Designing a minibinder against an SRPBCC family protein

The target is an SRPBCC family protein from Candidatus Lokiarchaeota, or possibly one domain of it: MAKFRTTINIKRSPEIVWKAYIDPHNMIQWTKFLEKVEVIEGKFGEVGAIAHLHYLEKGRSYILEDKLLSYEAGKKIVSQVSGQGMTIKVETIFETCPNGTNISIIWKGTSKSLFVRVILRLMQRKIAKNGEAELNIFKKLVETHGVKFPNNPKEKL

The starting binder has 66 residues: NSSDENERLRATVEKVTKGYLKEIAEKAAEIDSDEDREKYLKEKLQIVDFFLRMLENPIKEDEDDN

Co-folded model of the target and the binder:
Amino acid sequence: MAKFRTTINIKRSPEIVWKAYIDPHNMIQWTKFLEKVEVIEGKFGEVGAIAHLHYLEKGRSYILEDKLLSYEAGKKIVSQVSGQGMTIKVETIFETCPNGTNISIIWKGTSKSLFVRVILRLMQRKIAKNGEAELNIFKKLVETHGVKFPNNPKEKL
Amino acid sequence: NSSDENERLRATVEKVTKGYLKEIAEKAAEIDSDEDREKYLKEKLQIVDFFLRMLENPIKEDEDDN
Repeated sequence: MAKFRTTINIKRSPEIVWKAYIDPHNMIQWTKFLEKVEVIEGKFGEVGAIAHLHYLEKGRSYILEDKLLSYEAGKKIVSQVSGQGMTIKVETIFETCPNGTNISIIWKGTSKSLFVRVILRLMQRKIAKNGEAELNIFKKLVETHGVKFPNNPKEKL
Repeated sequence: NSSDENERLRATVEKVTKGYLKEIAEKAAEIDSDEDREKYLKEKLQIVDFFLRMLENPIKEDEDDN
């Protein structure tokens, strides 16, 4: 099993940070290679919701499935992301602090495949650094724009 | 430094992957149906390709830090 935890401070209220985080349009703007969030079952942001996350990575398309397992509004989200031989549990925790919100990501990845389990552990640090970079992009966007991020089509960069 | 660390990670991942590819080939040779063997290989090789590509992607945080 590969795992990491990261925490950053965001200079916005927990209400704003929460609303920005759960918005699938915003997710496209801060998540590397993500092009589309497609809701398959339920409503995005409700327990039991299933979404397909469509990625385009340098000409290669792949899909990860996101299932929302539980949440406490404004405080905690637990999702299971699966695909490419992986099963990932992602917990996101939102804590009020004097300077805004501390957001923590707890990431745990595993697989039924021994190969995938070994590779995830070998790449754990790289995965963690990529997750930290994405969270810092989210921080910059929510501090600047609040709840709704502007469109940033990746092809226009 | 992170360049040397990435190179050692790449070498280790490639070595582990070569072992897995041999295992895939051995298992595929035991599958009698051409259709089932092709499906097995496609599935396993797609997963291998995904992780090898992940290894090749740079971390963008360097641009934000200088």

The site centres on a helical stretch of the target that presents hydrophobic F115, V116, V118, I119, L120, L122 and M123, followed by K126, I127, K129 and N130. Nearby strands contribute E57, R60, Y62 and M86, and loops add K32, K58 and Q84. The binder meets this surface with two helices.

All structures and effects of sequence changes described here are computed, not measured. Each variant is made from the parent sequence, meaning the best design so far, and is compared with it.

The first variant carries V48A and F51T in the binder's second helix. V48 touches target F115, while F51 lies against target M86, V116, I119 and L120. Predicted affinity is greatly reduced, and the parent stays. A48 still reaches target F115, but T51 keeps only target I119. A small, polar threonine probably cannot fill the hydrophobic space the ring occupied, though V48A may share the blame.

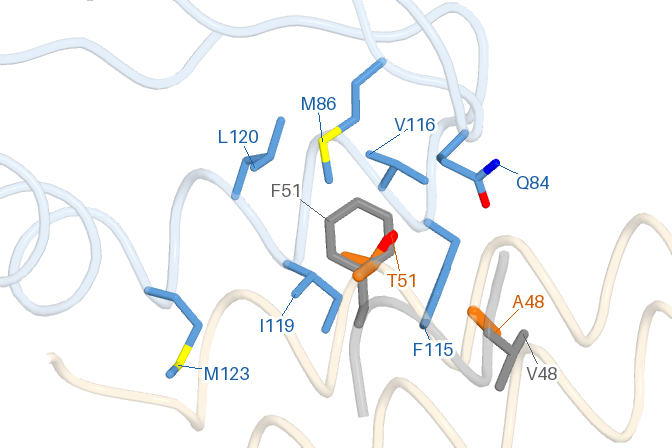
F51T and V48A near target M86, F115 and I119, with old side chains in gray, new ones in orange and target residues in blue. Here and below, any dashes link polar atoms that lie close in one sampled model; the text follows the consensus of the predictions, so the two can differ.

Next come E5A and R53H. In the first helix, E5 forms a salt bridge with target R125, and in the second, R53 sits beside the like-charged target R60. The pair leaves the modelled association about the same and is not kept. A5 has no steady contact, H53 hydrogen-bonds to target R60, and the binder shifts. Relief of charge repulsion may offset the lost salt bridge, or neither may matter much.

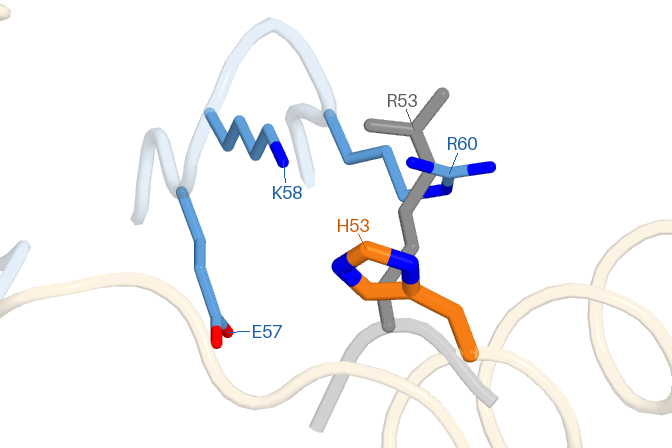
R53H beside target E57, K58 and R60.

Y20V and I47N change a first-helix residue that touches target F115 and a second-helix residue that touches target Q84. The predicted effect is much weaker binding, so both are dropped. V20 still meets target F115, and N47 hydrogen-bonds to the backbone of target Q84. However, the binder moves and its F50 loses target M86. A new hydrogen bond need not repay disturbed packing, since polar groups must give up water to form it.

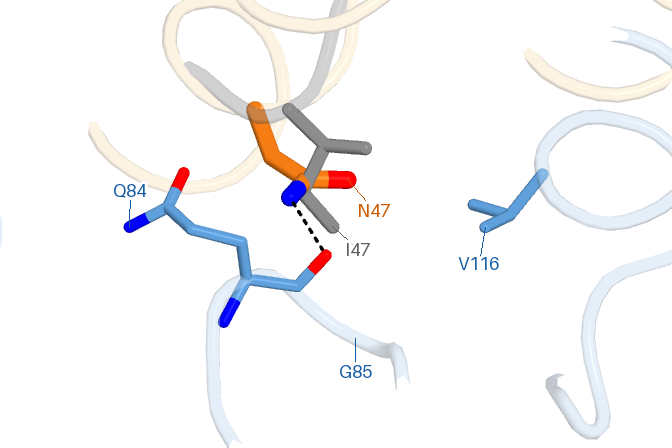
I47N with target Q84, G85 and V116.

F50L and L55F both lie in the second helix, where F50 rests on target Y62, Q84 and M86, and L55 on target M123. Together they are predicted to be highly detrimental to binding and are set aside. The binder cannot be placed reliably, so there are no new contacts to interpret. Losing the ring at position 50, crowding position 55, or both could be responsible.

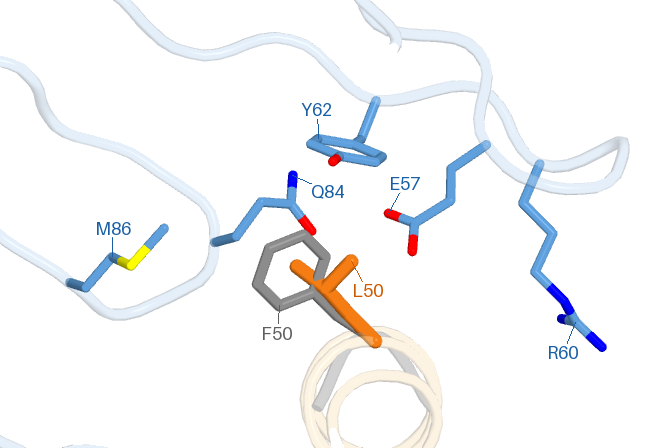
F50L with target R60, Y62, Q84 and M86.

Y20W enlarges the ring next to target F115, and F51M puts a flexible chain where phenylalanine meets target M86, V116, I119 and L120. Computed binding is lower, and the parent is retained. W20 touches target S113, F115 and V116, while M51 trades target L120 for F115. The binder also shifts, and its first helix loses contacts with target L122 and R125, which may outweigh the local gains.

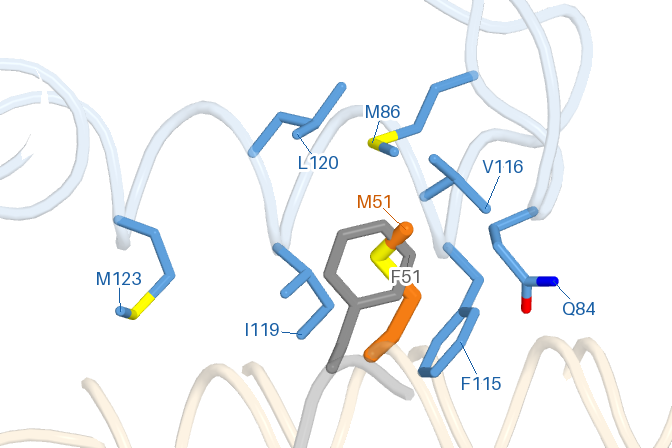
F51M among target M86, F115, V116, I119 and L120.

F51L alters the same hydrophobic contact, paired with I59W, late in the second helix where isoleucine touches target K129. With these introduced, the design is expected to be a much weaker binder and is discarded. L51 reaches target F115, V116 and I119 but not M86 or L120, and W59 moves to target N130. Binder N57 also loses its hydrogen bonds to target E57 and K58, so the damage could arise at either position.

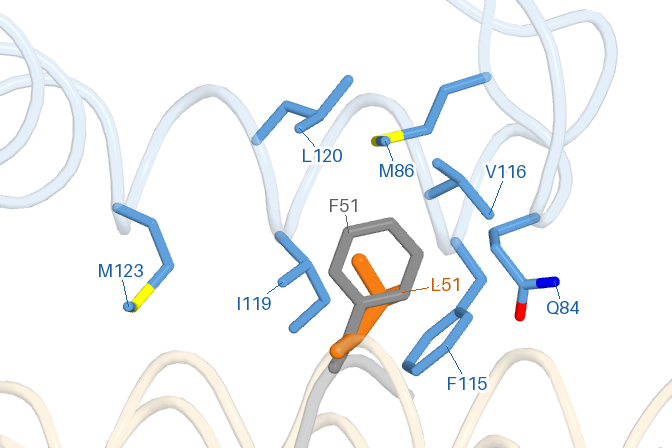
F51L among target M86, F115, V116, I119 and L120.

L9Y replaces a first-helix leucine lying on target L122, and D64E changes a residue with no steady target contact. Predicted affinity is essentially unchanged, and neither is adopted. Y9 still touches target L122, and E64 remains free. As the binder shifts, it gains contacts near target F115 and loses others at target L122 and R125, perhaps an even trade.

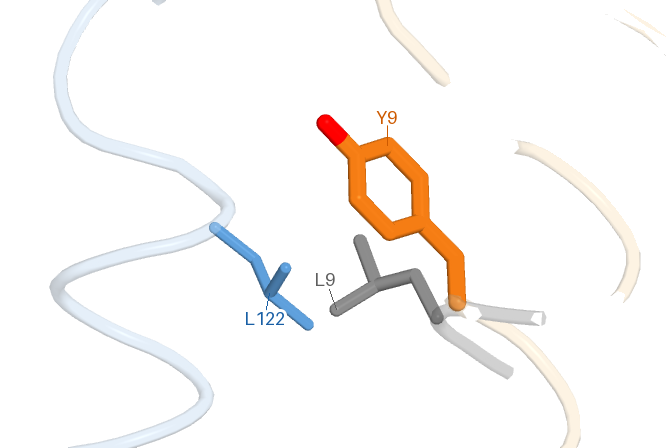
L9Y beside target L122, with the old binder laid onto the new pose.

The next variant combines T12R and P58I. First-helix T12 touches target L122, and second-helix P58 makes a backbone hydrogen bond with target K32. The pair strengthens the modelled association, and this variant becomes the parent sequence. R12 stays on target L122, while I58 lies against target K126 and I127. Binder N6 and L9 now engage target K126 too, and binder E61 forms a salt bridge with target K32. Isoleucine offers more hydrophobic surface than proline and suits a helix better, a plausible explanation, although its effect cannot be separated from that of T12R.

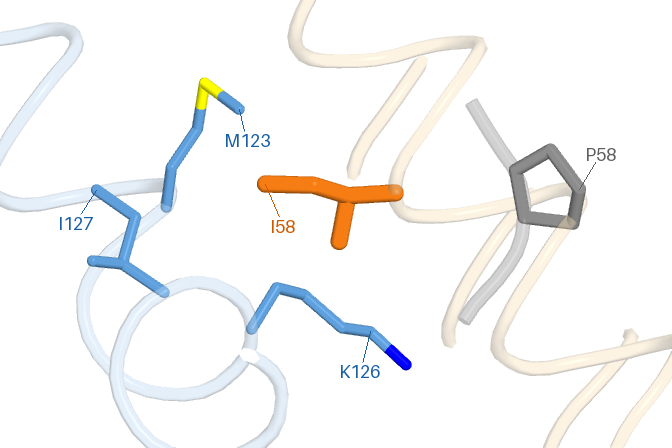
P58I near target M123, K126 and I127, with the old binder laid onto the new pose.

T17W and E61Q follow. T17, in the first helix, only grazes target F115 and I119, while E61 holds the salt bridge to target K32. Binding is predicted to get weaker, so the parent stands. W17 gains packing against target I119, but Q61 hardly reaches target K32, and binder V48 loses target F115. Removing the charge pair may be costly, as may making room for tryptophan.

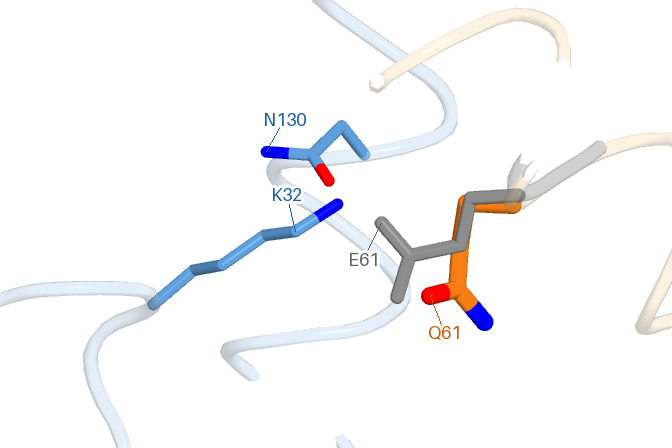
E61Q with target K32 and N130.

T17V changes the same lightly engaged threonine, and F50E puts an acid in place of the ring on target Y62, Q84 and M86. The combination is predicted to be very harmful to binding and is rejected. No dependable bound arrangement emerges. Burying a charge where a ring once sat is usually expensive, and since both variants lacking F50 fare so poorly, suspicion falls on that position.

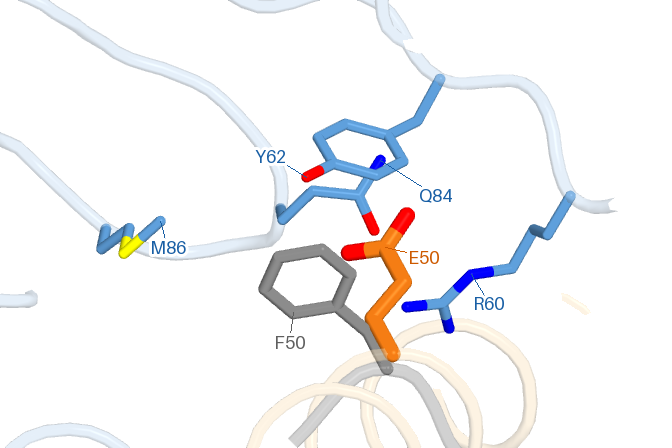
F50E near target R60, Y62, Q84 and M86, with the variant laid onto the earlier design's pose.

R12I removes the arginine on target L122, and F51M replaces the ring that now touches target M86, V116 and I119. Computed binding is lower, and neither is kept. M51 preserves those contacts and adds target F115, whereas I12 only brushes target V118. Binder N6 and L9 both let go of target K126, suggesting that the loss comes from a loosened first helix.

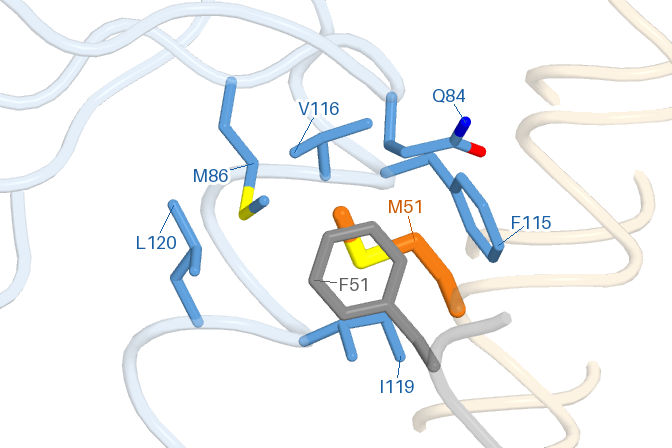
F51M with target M86, F115, V116 and I119.

R53H and E61D alter the arginine beside target R60 and the glutamate paired with target K32. The design is expected to be neither a tighter nor a weaker binder, and the parent remains. H53 rests against target R60, and D61 keeps the salt bridge. The charge at position 61 seems to matter more than side-chain length, while removing the like-charge pairing at position 53 again brings no evident gain.

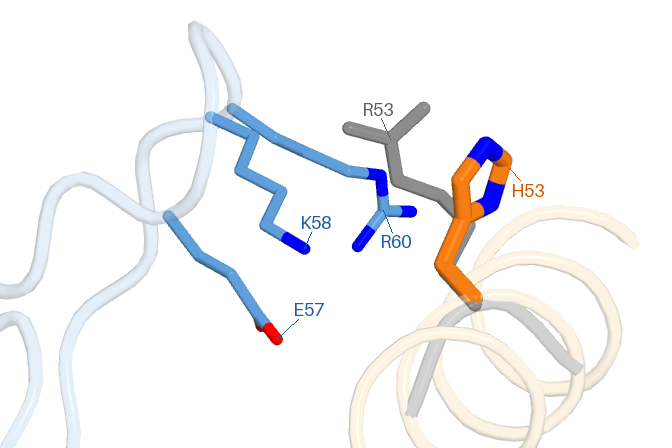
R53H near target E57, K58 and R60.

Y20R and L55V replace the tyrosine on target F115 and the leucine on target M123. Predicted affinity improves, and both pass into a new parent sequence alongside T12R and P58I. R20 and V55 keep the same partners. Binder L9 and I58 now reach target M123 as binder M54 leaves it, and binder Q46 hydrogen-bonds to target Q84, though a few other contacts lapse. The smaller valine may let the helices settle around target M123, while arginine's long stem can still cover an aromatic ring. The credit belongs to the pair.

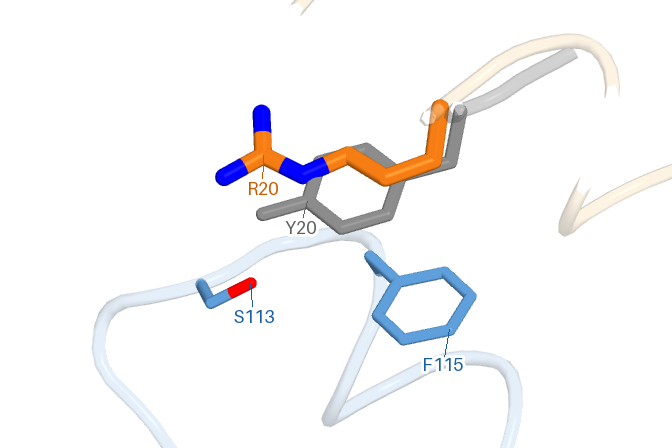
Y20R beside target S113 and F115.

On this parent, S3L changes a residue with no steady target contact, and F51M again replaces the ring on target M86, V116 and I119. The modelled association is not appreciably altered, and the variant is not kept. L3 stays out of the interface, and M51 touches target F115, V116, I119 and L120. Methionine appears large and adaptable enough to stand in for phenylalanine here.

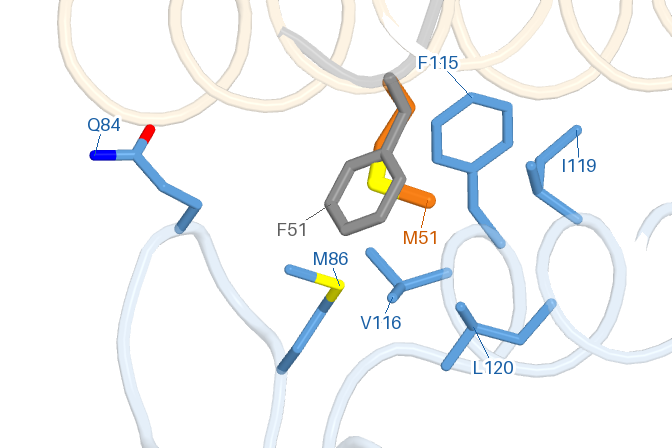
F51M among target F115, V116, I119 and L120.

T17V is then paired with F51M, changing a threonine that skims target F115 along with the same ring. Binding is expected to be neither stronger nor weaker, so the parent is unchanged. V17 sits more fully on target F115, M51 covers target M86, F115, V116 and I119, and binder V16 regains target I119. These added contacts bring no clear predicted benefit.

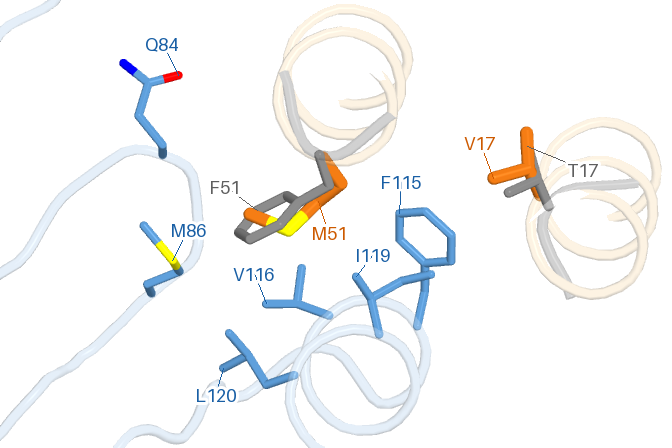
F51M and T17V with target M86, F115, V116 and I119.

V16L, at a first-helix position touching target F115 and V118, is also combined with F51M. The pair is predicted to be neutral for binding and is not carried forward. L16 keeps both partners, and M51 meets target F115, V116, I119 and L120. The repeated tolerance of methionine suggests that Y20W and R12I drove the earlier losses, although those variants had different parents.

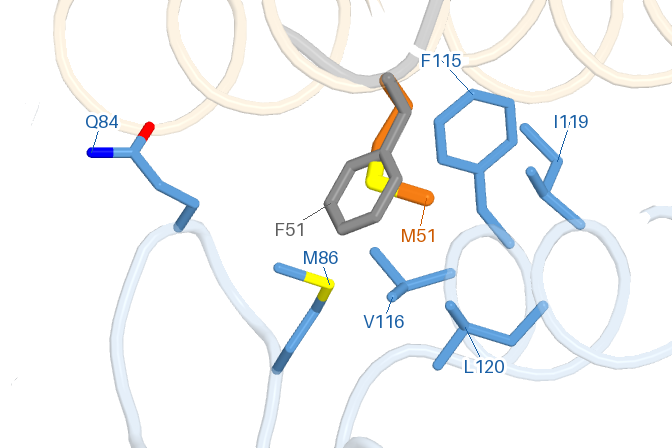
F51M near target M86, F115, I119 and L120.

L9Y and V13S both fall in the first helix. L9 now lies against target L122, M123 and K126, and V13 against target I119. Computed binding is far lower, and the parent stays. Neither Y9 nor S13 holds a steady contact, and binder N6 and I59 lose target K126. Tyrosine was tolerated at position 9 earlier, so either serine removes needed hydrophobic packing or the more enclosed position 9 no longer has room for a ring.

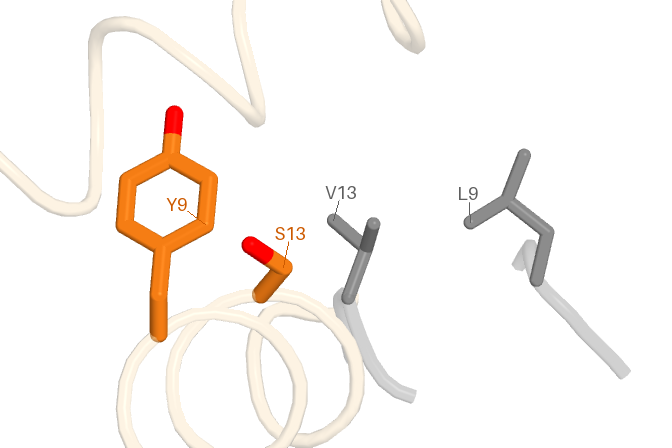
L9Y and V13S, with the old binder laid onto the new pose.

V16F and V55F put rings in place of the valine on target F115 and V118 and the valine on target M123. The design is expected to become a much weaker binder and is not adopted. F16 retains only target V118. F55 still touches target M123, but binder L9 loses target M123 and K126. The extra bulk probably pushes neighbouring side chains off the target, which would also fit the earlier variant containing L55F.

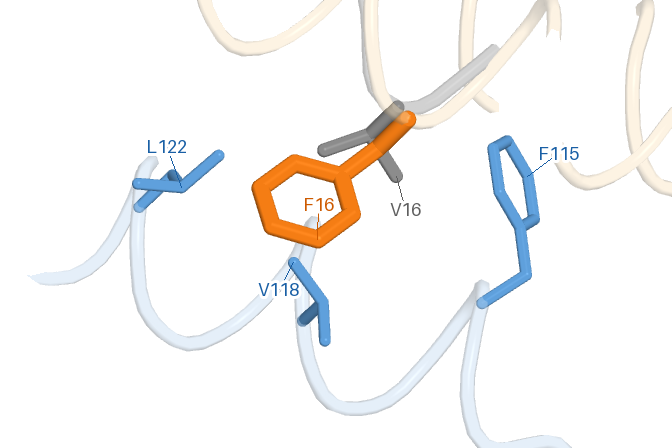
V16F with target F115, V118 and L122.

The best design overall carries T12R, Y20R, L55V and P58I. Its interface is modelled with confidence, and it is predicted to bind far better than the starting design.

Its sequence is: NSSDENERLRARVEKVTKGRLKEIAEKAAEIDSDEDREKYLKEKLQIVDFFLRMVENIIKEDEDDN

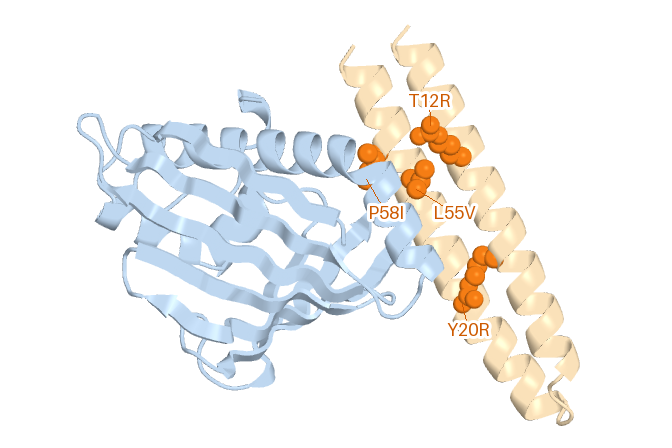
The whole final complex, with the target in pale blue, the binder in pale orange and side chains that differ from the start as orange spheres.

The predictions favor a binder with a closely fitted hydrophobic centre, though each positional preference is an inference from paired substitutions. Binder position 50 does best as phenylalanine against target Y62, Q84 and M86. Position 51 suits phenylalanine, or methionine in the final setting, against target V116 and I119. Moderate aliphatic side chains at binder positions 9, 13 and 16 follow the target's helical surface, and V55 and I58 fit around target M123 and K126. At the margins, the predictions favor designs with arginine at binder positions 12 and 20, lying on target L122 and F115, and an acid at position 61 facing target K32.

The same predictions argue against leucine or glutamate at binder position 50, threonine or leucine at 51, polar residues at 13 and 47, and loss of the charge at 61. They also disfavor added aromatic bulk, particularly phenylalanine at 55 and possibly phenylalanine at 16 or tryptophan at 17, 20 and 59.